Changing a minibinder against a MarR family regulator

The binder covers a mostly helical surface, part hydrophobic and part charged, on a MarR family winged helix-turn-helix transcriptional regulator from Corynebacterium glaucum.

Target sequence: MSAPSHNPIHAEMAGRLGNGVKRVESQIERVKSRALRPLDLTLPQYVTLMMLKLEPEQTAAQLSRTVLVSTQTMATILKNLERKGLIERSHTDLHARVLLNTLTKEGEELVRKADQVVAKIEQDLKEAFSPSEFEQFTAYLERAQEHLANIEQR

Starting binder: SEEEEEEDRLLRQAIEDARTRFLDAVLSGRPASAPGGSPEEAEEELRRMYRELFALIDAYDAFRAR

A model of the two together, with the target as the first chain:
Amino acid sequence: MSAPSHNPIHAEMAGRLGNGVKRVESQIERVKSRALRPLDLTLPQYVTLMMLKLEPEQTAAQLSRTVLVSTQTMATILKNLERKGLIERSHTDLHARVLLNTLTKEGEELVRKADQVVAKIEQDLKEAFSPSEFEQFTAYLERAQEHLANIEQR
Amino acid sequence: SEEEEEEDRLLRQAIEDARTRFLDAVLSGRPASAPGGSPEEAEEELRRMYRELFALIDAYDAFRAR
Repeated sequence: MSAPSHNPIHAEMAGRLGNGVKRVESQIERVKSRALRPLDLTLPQYVTLMMLKLEPEQTAAQLSRTVLVSTQTMATILKNLERKGLIERSHTDLHARVLLNTLTKEGEELVRKADQVVAKIEQDLKEAFSPSEFEQFTAYLERAQEHLANIEQR
Repeated sequence: SEEEEEEDRLLRQAIEDARTRFLDAVLSGRPASAPGGSPEEAEEELRRMYRELFALIDAYDAFRAR
């Protein structure tokens, strides 16, 4: 199948790079979200669990700033994770009003499974290309990012 | 001042760059650059990336508090 002009996806990407990139990004997000559904996790919940795996005992304020969501949005995420038994909250001796969030054993196990699911999706996507095709595709994306960064510096 | 506005911009850009790199690595499941390629080494690299982002955010907060 090497007739790109007859492939609707290739025709769309050839027309406007931003549209093609956005469409692929949206498809990747949907595939990851669907793959996490059997684990009863959304992507924001998965990212939150990963942050807590990497650095335990974090506040809602710390977590919200790393993923650019409101503190209210993060509080909702954390409340749902707590109800699922995936995190627990504690107070510090120094700050009675500050709640620290930490993974439970169940949360540790679930995020490990979710990490494997996410990693498998990316590996499958990479394997849809030859090594040289993947290298070239990555180089084109890096060139676009560099060009856009130059525009942002203006 | 112009110097303070430039430092603010540079710090915000560094935070955005570090955040993007971290979230990309998390959403891809493993950073490809980890030596040896073991799951433990990949996780340690993610932890280093997250701590770098954390440190930049702390530096920005300190800058803003001046």

The 66-residue binder meets this surface with two helices and the loop between them. Every structure here, and every verdict on whether a change helps, harms or leaves binding alone, comes from computation rather than measurement. Each step changes the template, meaning the best design so far, and is compared with it.

Step 1. What does R9E, in the binder's first helix, do? Result: predicted binding is unchanged. Neither arginine nor glutamate holds a steady contact with the target, which probably explains why reversing the charge matters so little. The template stays.

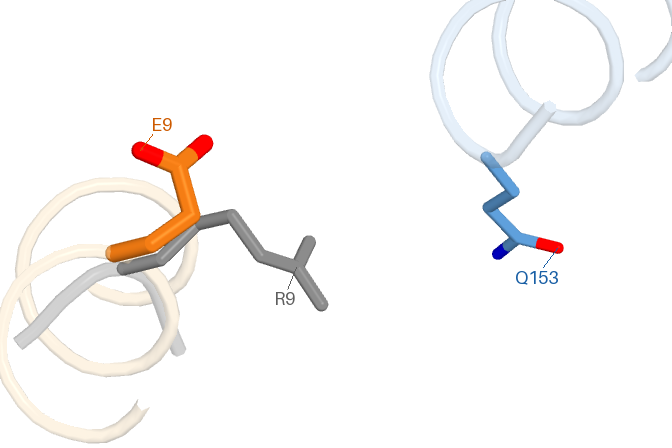
R9E near target Q153, with the old side chain gray, the new one orange and target residues blue. Throughout, dashed lines are the polar contacts of just the one model drawn; the text counts only contacts that most of the models share.

Step 2. How does E43D, in the second helix, fare? Result: computed binding holds level. Aspartate is shorter than glutamate but still forms the salt bridge to target K53, so either acid appears to serve. The template keeps E43.

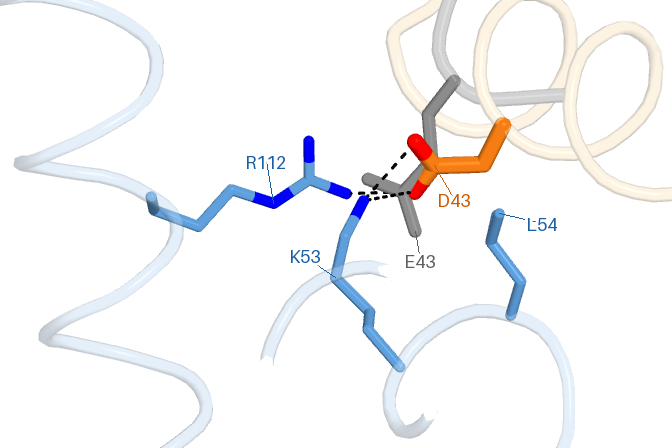
E43D with target K53, L54 and R112.

Step 3. What follows from L27Y/R47T, one change in each helix? Result: the pair comes out far behind in the prediction and is dropped. In the template, L27 rests on target V47 and hydrogen-bonds through its backbone to target K32, while R47 lies against target L54 and bonds to its backbone. The variant cannot be placed reliably, and neither change can be singled out.

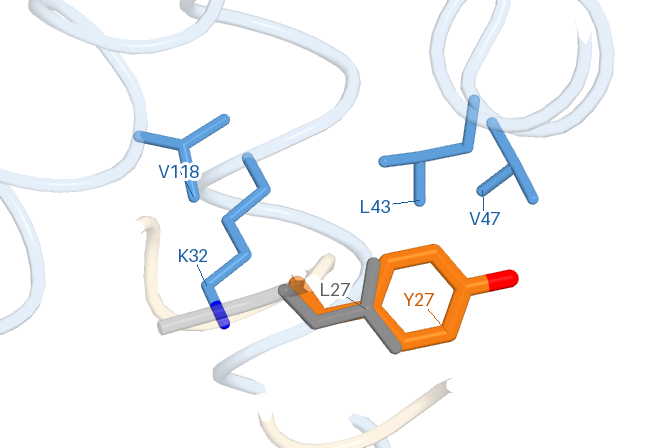
L27Y with target K32, L43, V47 and V118.

Step 4. What is the effect of R51V, in the second helix? Result: computed binding goes down. Valine still touches target E55 but has no charge to reproduce arginine's salt bridge, the likely source of the loss. R51 stays.

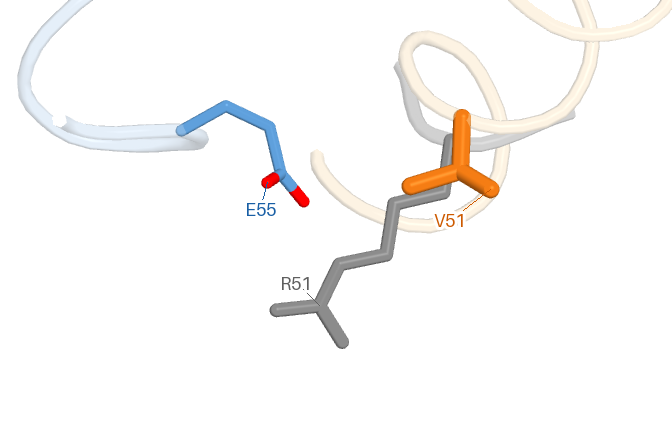
R51V with target E55.

Step 5. What happens with Y50R, in the same helix? Result: the binder is much less likely to bind, by the model. Its tyrosine lies across target M51, L54, E55, Q58 and T66 and hydrogen-bonds to Q58. The arginine variant has no dependable pose, suggesting that a flexible, charged chain is a poor substitute for the broad ring. Y50 stays.

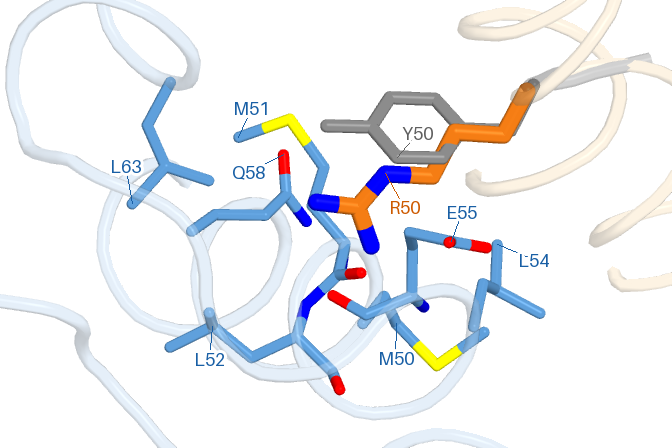
Y50R laid onto the template's pose, with target residues including M51, L54, E55 and Q58.

Step 6. How does F22L, in the first helix, compare? Result: the modelled interaction gets far weaker, and F22 is retained. The binder's phenylalanine sits against target M51 and L54, whereas the leucine variant has no trustworthy placement. Both side chains are hydrophobic, so the ring's size and flat shape probably matter.

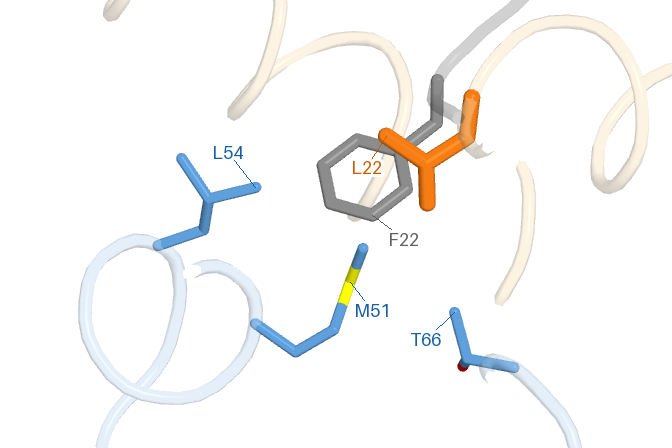
F22L with target M51, L54 and T66.

Step 7. What does R47Y do by itself? Result: predicted binding is sharply reduced. Tyrosine still lies against target L54 but loses arginine's hydrogen bond to that residue's backbone. Packing alone seems insufficient here, and the template keeps R47.

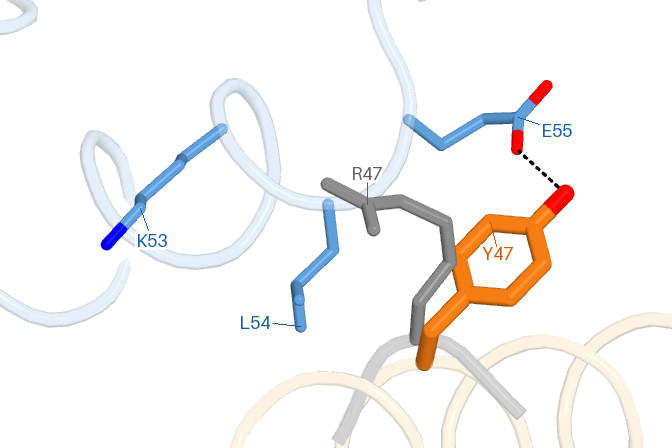
R47Y with target K53, L54 and E55.

Step 8. Where does A25G/R64K, one change per helix, leave the design? Result: it comes out about even in the prediction. Neither position engages the target steadily, before or after. Binder F54 loses its contact with target Q62 at no evident cost. The template stays.

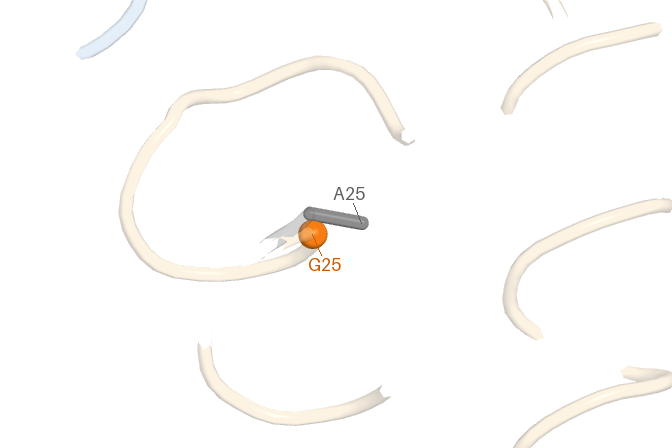
A25G, with no target residue close enough to be drawn.

Step 9. What comes of G29L/R47F, in the loop and second helix? Result: computed binding goes down steeply, and the pair is dropped. Binder G29 only grazes target D115, V118 and A119, and the variant yields no reliable pose. Phenylalanine cannot supply R47's side-chain hydrogen bond, and leucine might crowd the loop, but their effects cannot be separated.

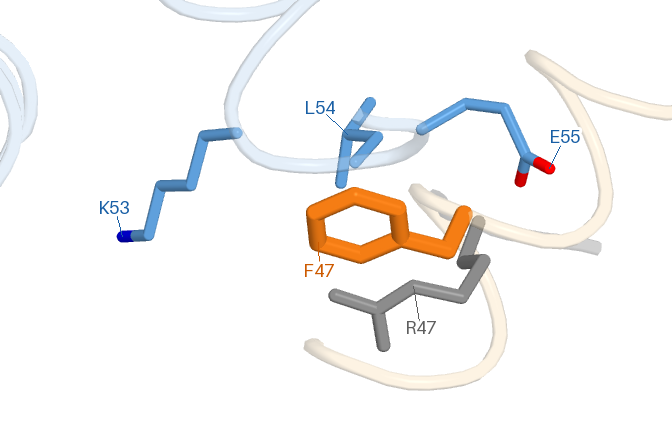
R47F laid onto the template's pose, with target K53, L54 and E55.

Step 10. What does R30A, in the loop, do? Result: predicted binding is improved. The salt bridge to target D115 disappears, and alanine hardly reaches that residue. However, binder P31 and A32 now settle against D115, with A32 making a backbone hydrogen bond. Removing the long arginine may let the loop fit more closely. R30A joins the template.

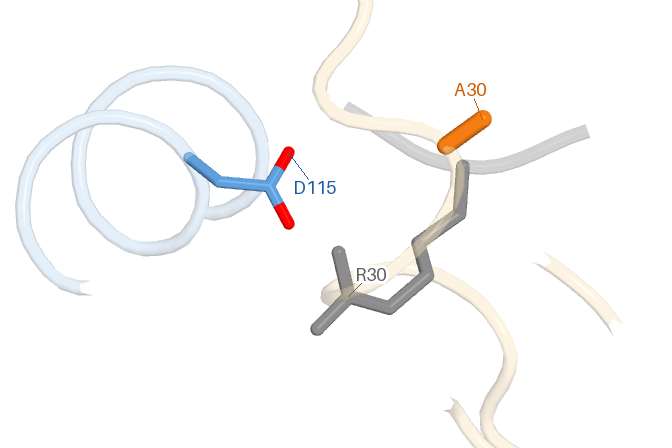
R30A with target D115.

Step 11. How does L27E, at the end of the first helix, fare? Result: the modelled interaction is about as strong as before. Glutamate loses leucine's packing on target V47 but keeps the backbone bond to target K32. The loop also shifts: A30 replaces A32 in bonding to target D115, and P31 moves to target A119. Leucine appears dispensable, though the template keeps it.

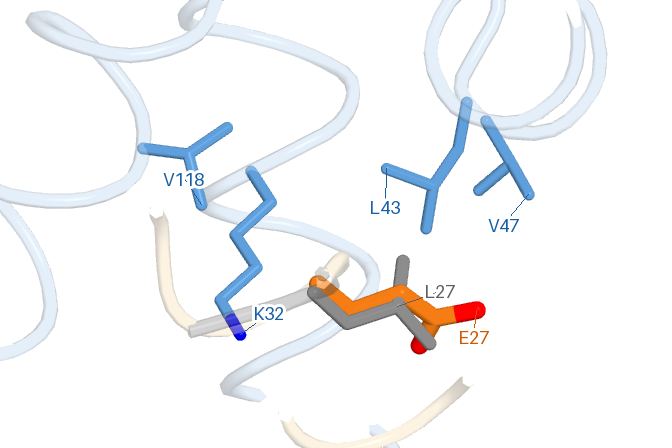
L27E with target K32, L43, V47 and V118.

Step 12. What follows from D24S/F54R, one change in each helix? Result: the pair comes out ahead in the prediction and enters the template. Position 24 has no steady target contact either way. Binder F54 lay against target Q58, while arginine only brushes target E55, Q58 and Q62; binder L27 gains contact with target Y46. Both changes make the binder less negative, which might help near E55, but the contacts do not clearly explain the gain or assign the credit.

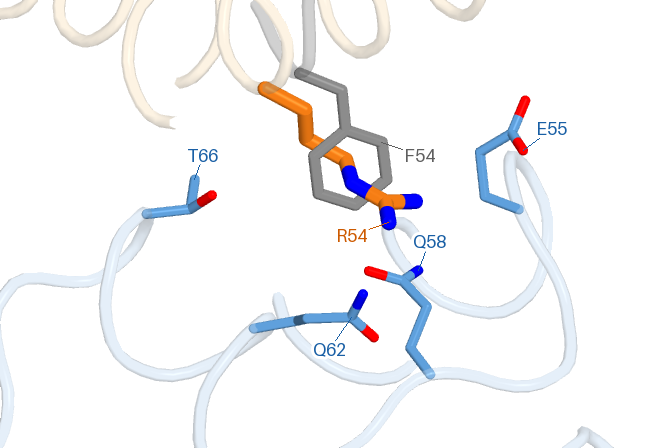
F54R with target E55, Q58, Q62 and T66.

Step 13. What is the effect of R19Q/L23Y, both in the first helix? Result: the modelled interaction gets weaker, and the template stays. Binder R19 hydrogen-bonds to the backbones of target R65 and T66, whereas glutamine reaches only R65. Tyrosine packs on target V47, which leucine merely skimmed. Binder R54 and I57 gain contact with target T66, but F22 loses it, and A32 lets go of target D115. The lost hydrogen bonds may outweigh the new packing, though neither change is isolated.

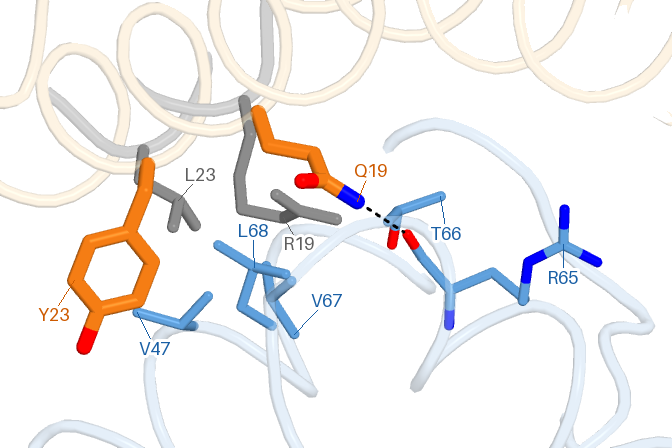
R19Q/L23Y with target V47, R65, T66, V67 and L68.

Step 14. What happens with P31I, in the loop? Result: computed binding goes up. Proline rested on target D115, while isoleucine reaches the hydrophobic target M50. Binder positions 30 and 31 both gain backbone hydrogen bonds to D115, although L27 loses contact with target Y46. Unlike proline, isoleucine has a backbone NH to donate, so the change plausibly helps both bonding and packing. P31I is carried forward.

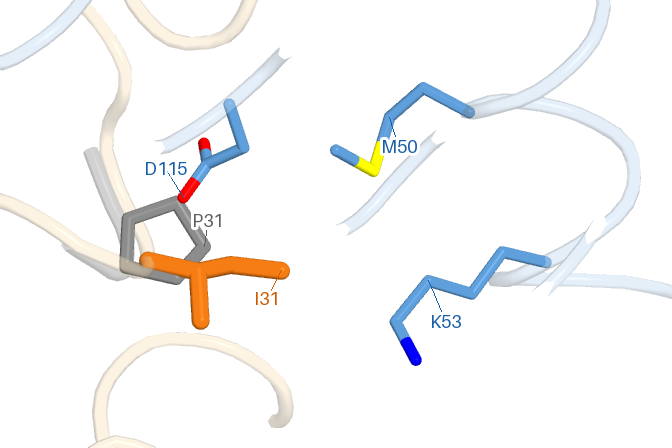
P31I with target M50, K53 and D115.

Step 15. How does R47F/Y50R fare on this template? Result: predicted binding is reduced, and the pair is dropped. Phenylalanine touches target L54 and E55 but lacks the bond to L54's backbone. Binder R50 forms a salt bridge with target E55 and a hydrogen bond to target T66, yet gives up tyrosine's contacts with target M51, L54 and Q58. Binder L46 also leaves target M50. The new polar links apparently cannot repay these combined losses.

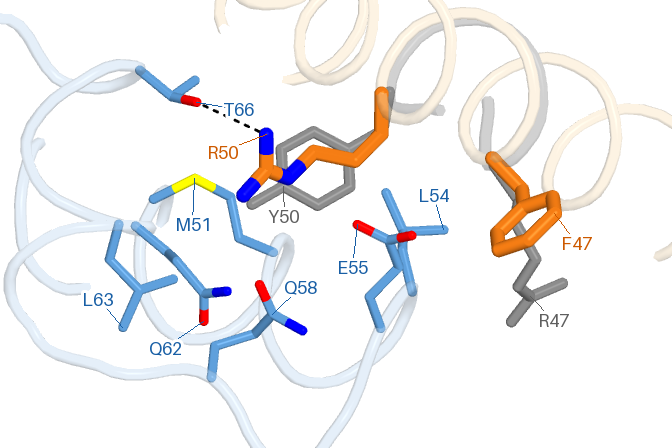
R47F/Y50R with target residues including M51, L54, E55, Q58 and T66.

Step 16. What does Y50T do? Result: the design is less likely to bind, by the model. The small threonine scarcely reaches target L54 and E55. Binder L46 also loses target M50, and binder R51 loses its salt bridge to E55, suggesting that tyrosine supports its neighbours as well as covering the surface. Y50 stays.

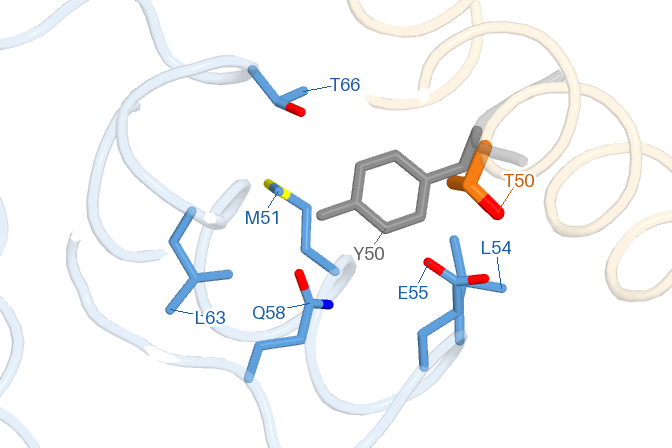
Y50T with target residues including M51, L54, E55, Q58 and T66.

Step 17. How does I57V, in the second helix, compare? Result: computed binding barely moves. Valine still rests against target R65, so the slightly smaller branched chain seems adequate, even though binder F22 loses contact with target T66. The template keeps I57.

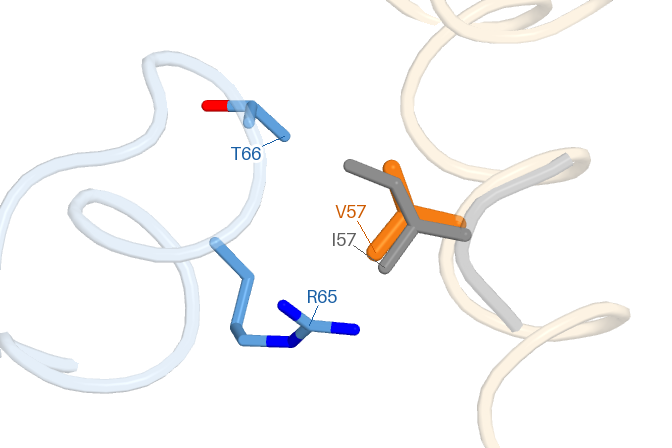
I57V with target R65 and T66.

Step 18. What comes of A30V, in the loop? Result: predicted binding is essentially unchanged. Valine only grazes target D115, and the backbone bonds from binder positions 30 and 31 to it vanish. The contacts do not explain why this costs so little. The template keeps A30.

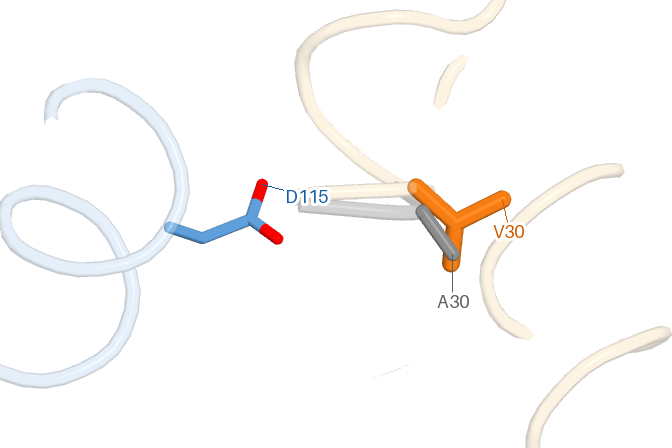
A30V with target D115.

The best design overall carries D24S/R30A/P31I/F54R. It comes out far ahead of the start in the prediction, with a confidently modelled interface.

Final binder: SEEEEEEDRLLRQAIEDARTRFLSAVLSGAIASAPGGSPEEAEEELRRMYRELRALIDAYDAFRAR

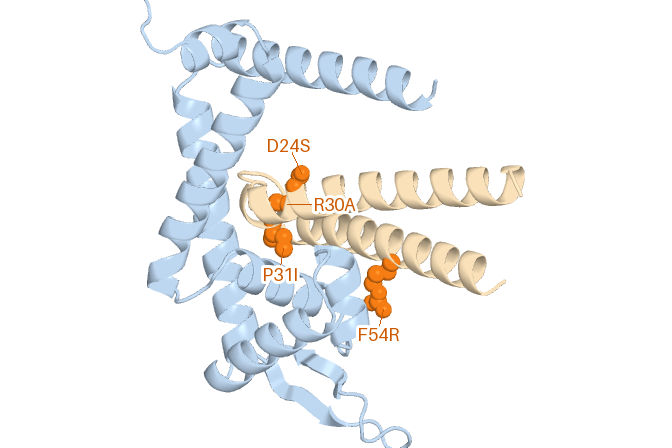
The final complex, with the target pale blue, the binder pale orange and side chains that differ from the start as orange spheres.

What does this target want from a binder? The predictions favor aromatic rings at binder positions 22 and 50, with F22 and Y50 covering the patch around target M51, L54 and T66. They favor arginine at 47, bonding to the backbone of target L54, and at 51, pairing with target E55. Binder R54 also pairs with E55 in the final model, and R19 bonds to the backbones of target R65 and T66, but neither was changed alone.

In the binder's loop, the predictions favor a small residue at 30 and a hydrophobic one with a free backbone NH at 31, reaching target M50 while the backbone meets target D115. Either acid serves at binder position 43, and isoleucine or valine at 57. The changes to avoid, by the model, are shrinking F22, replacing Y50 with a small or charged residue, putting an aromatic ring in place of R47, and removing the charge of R51.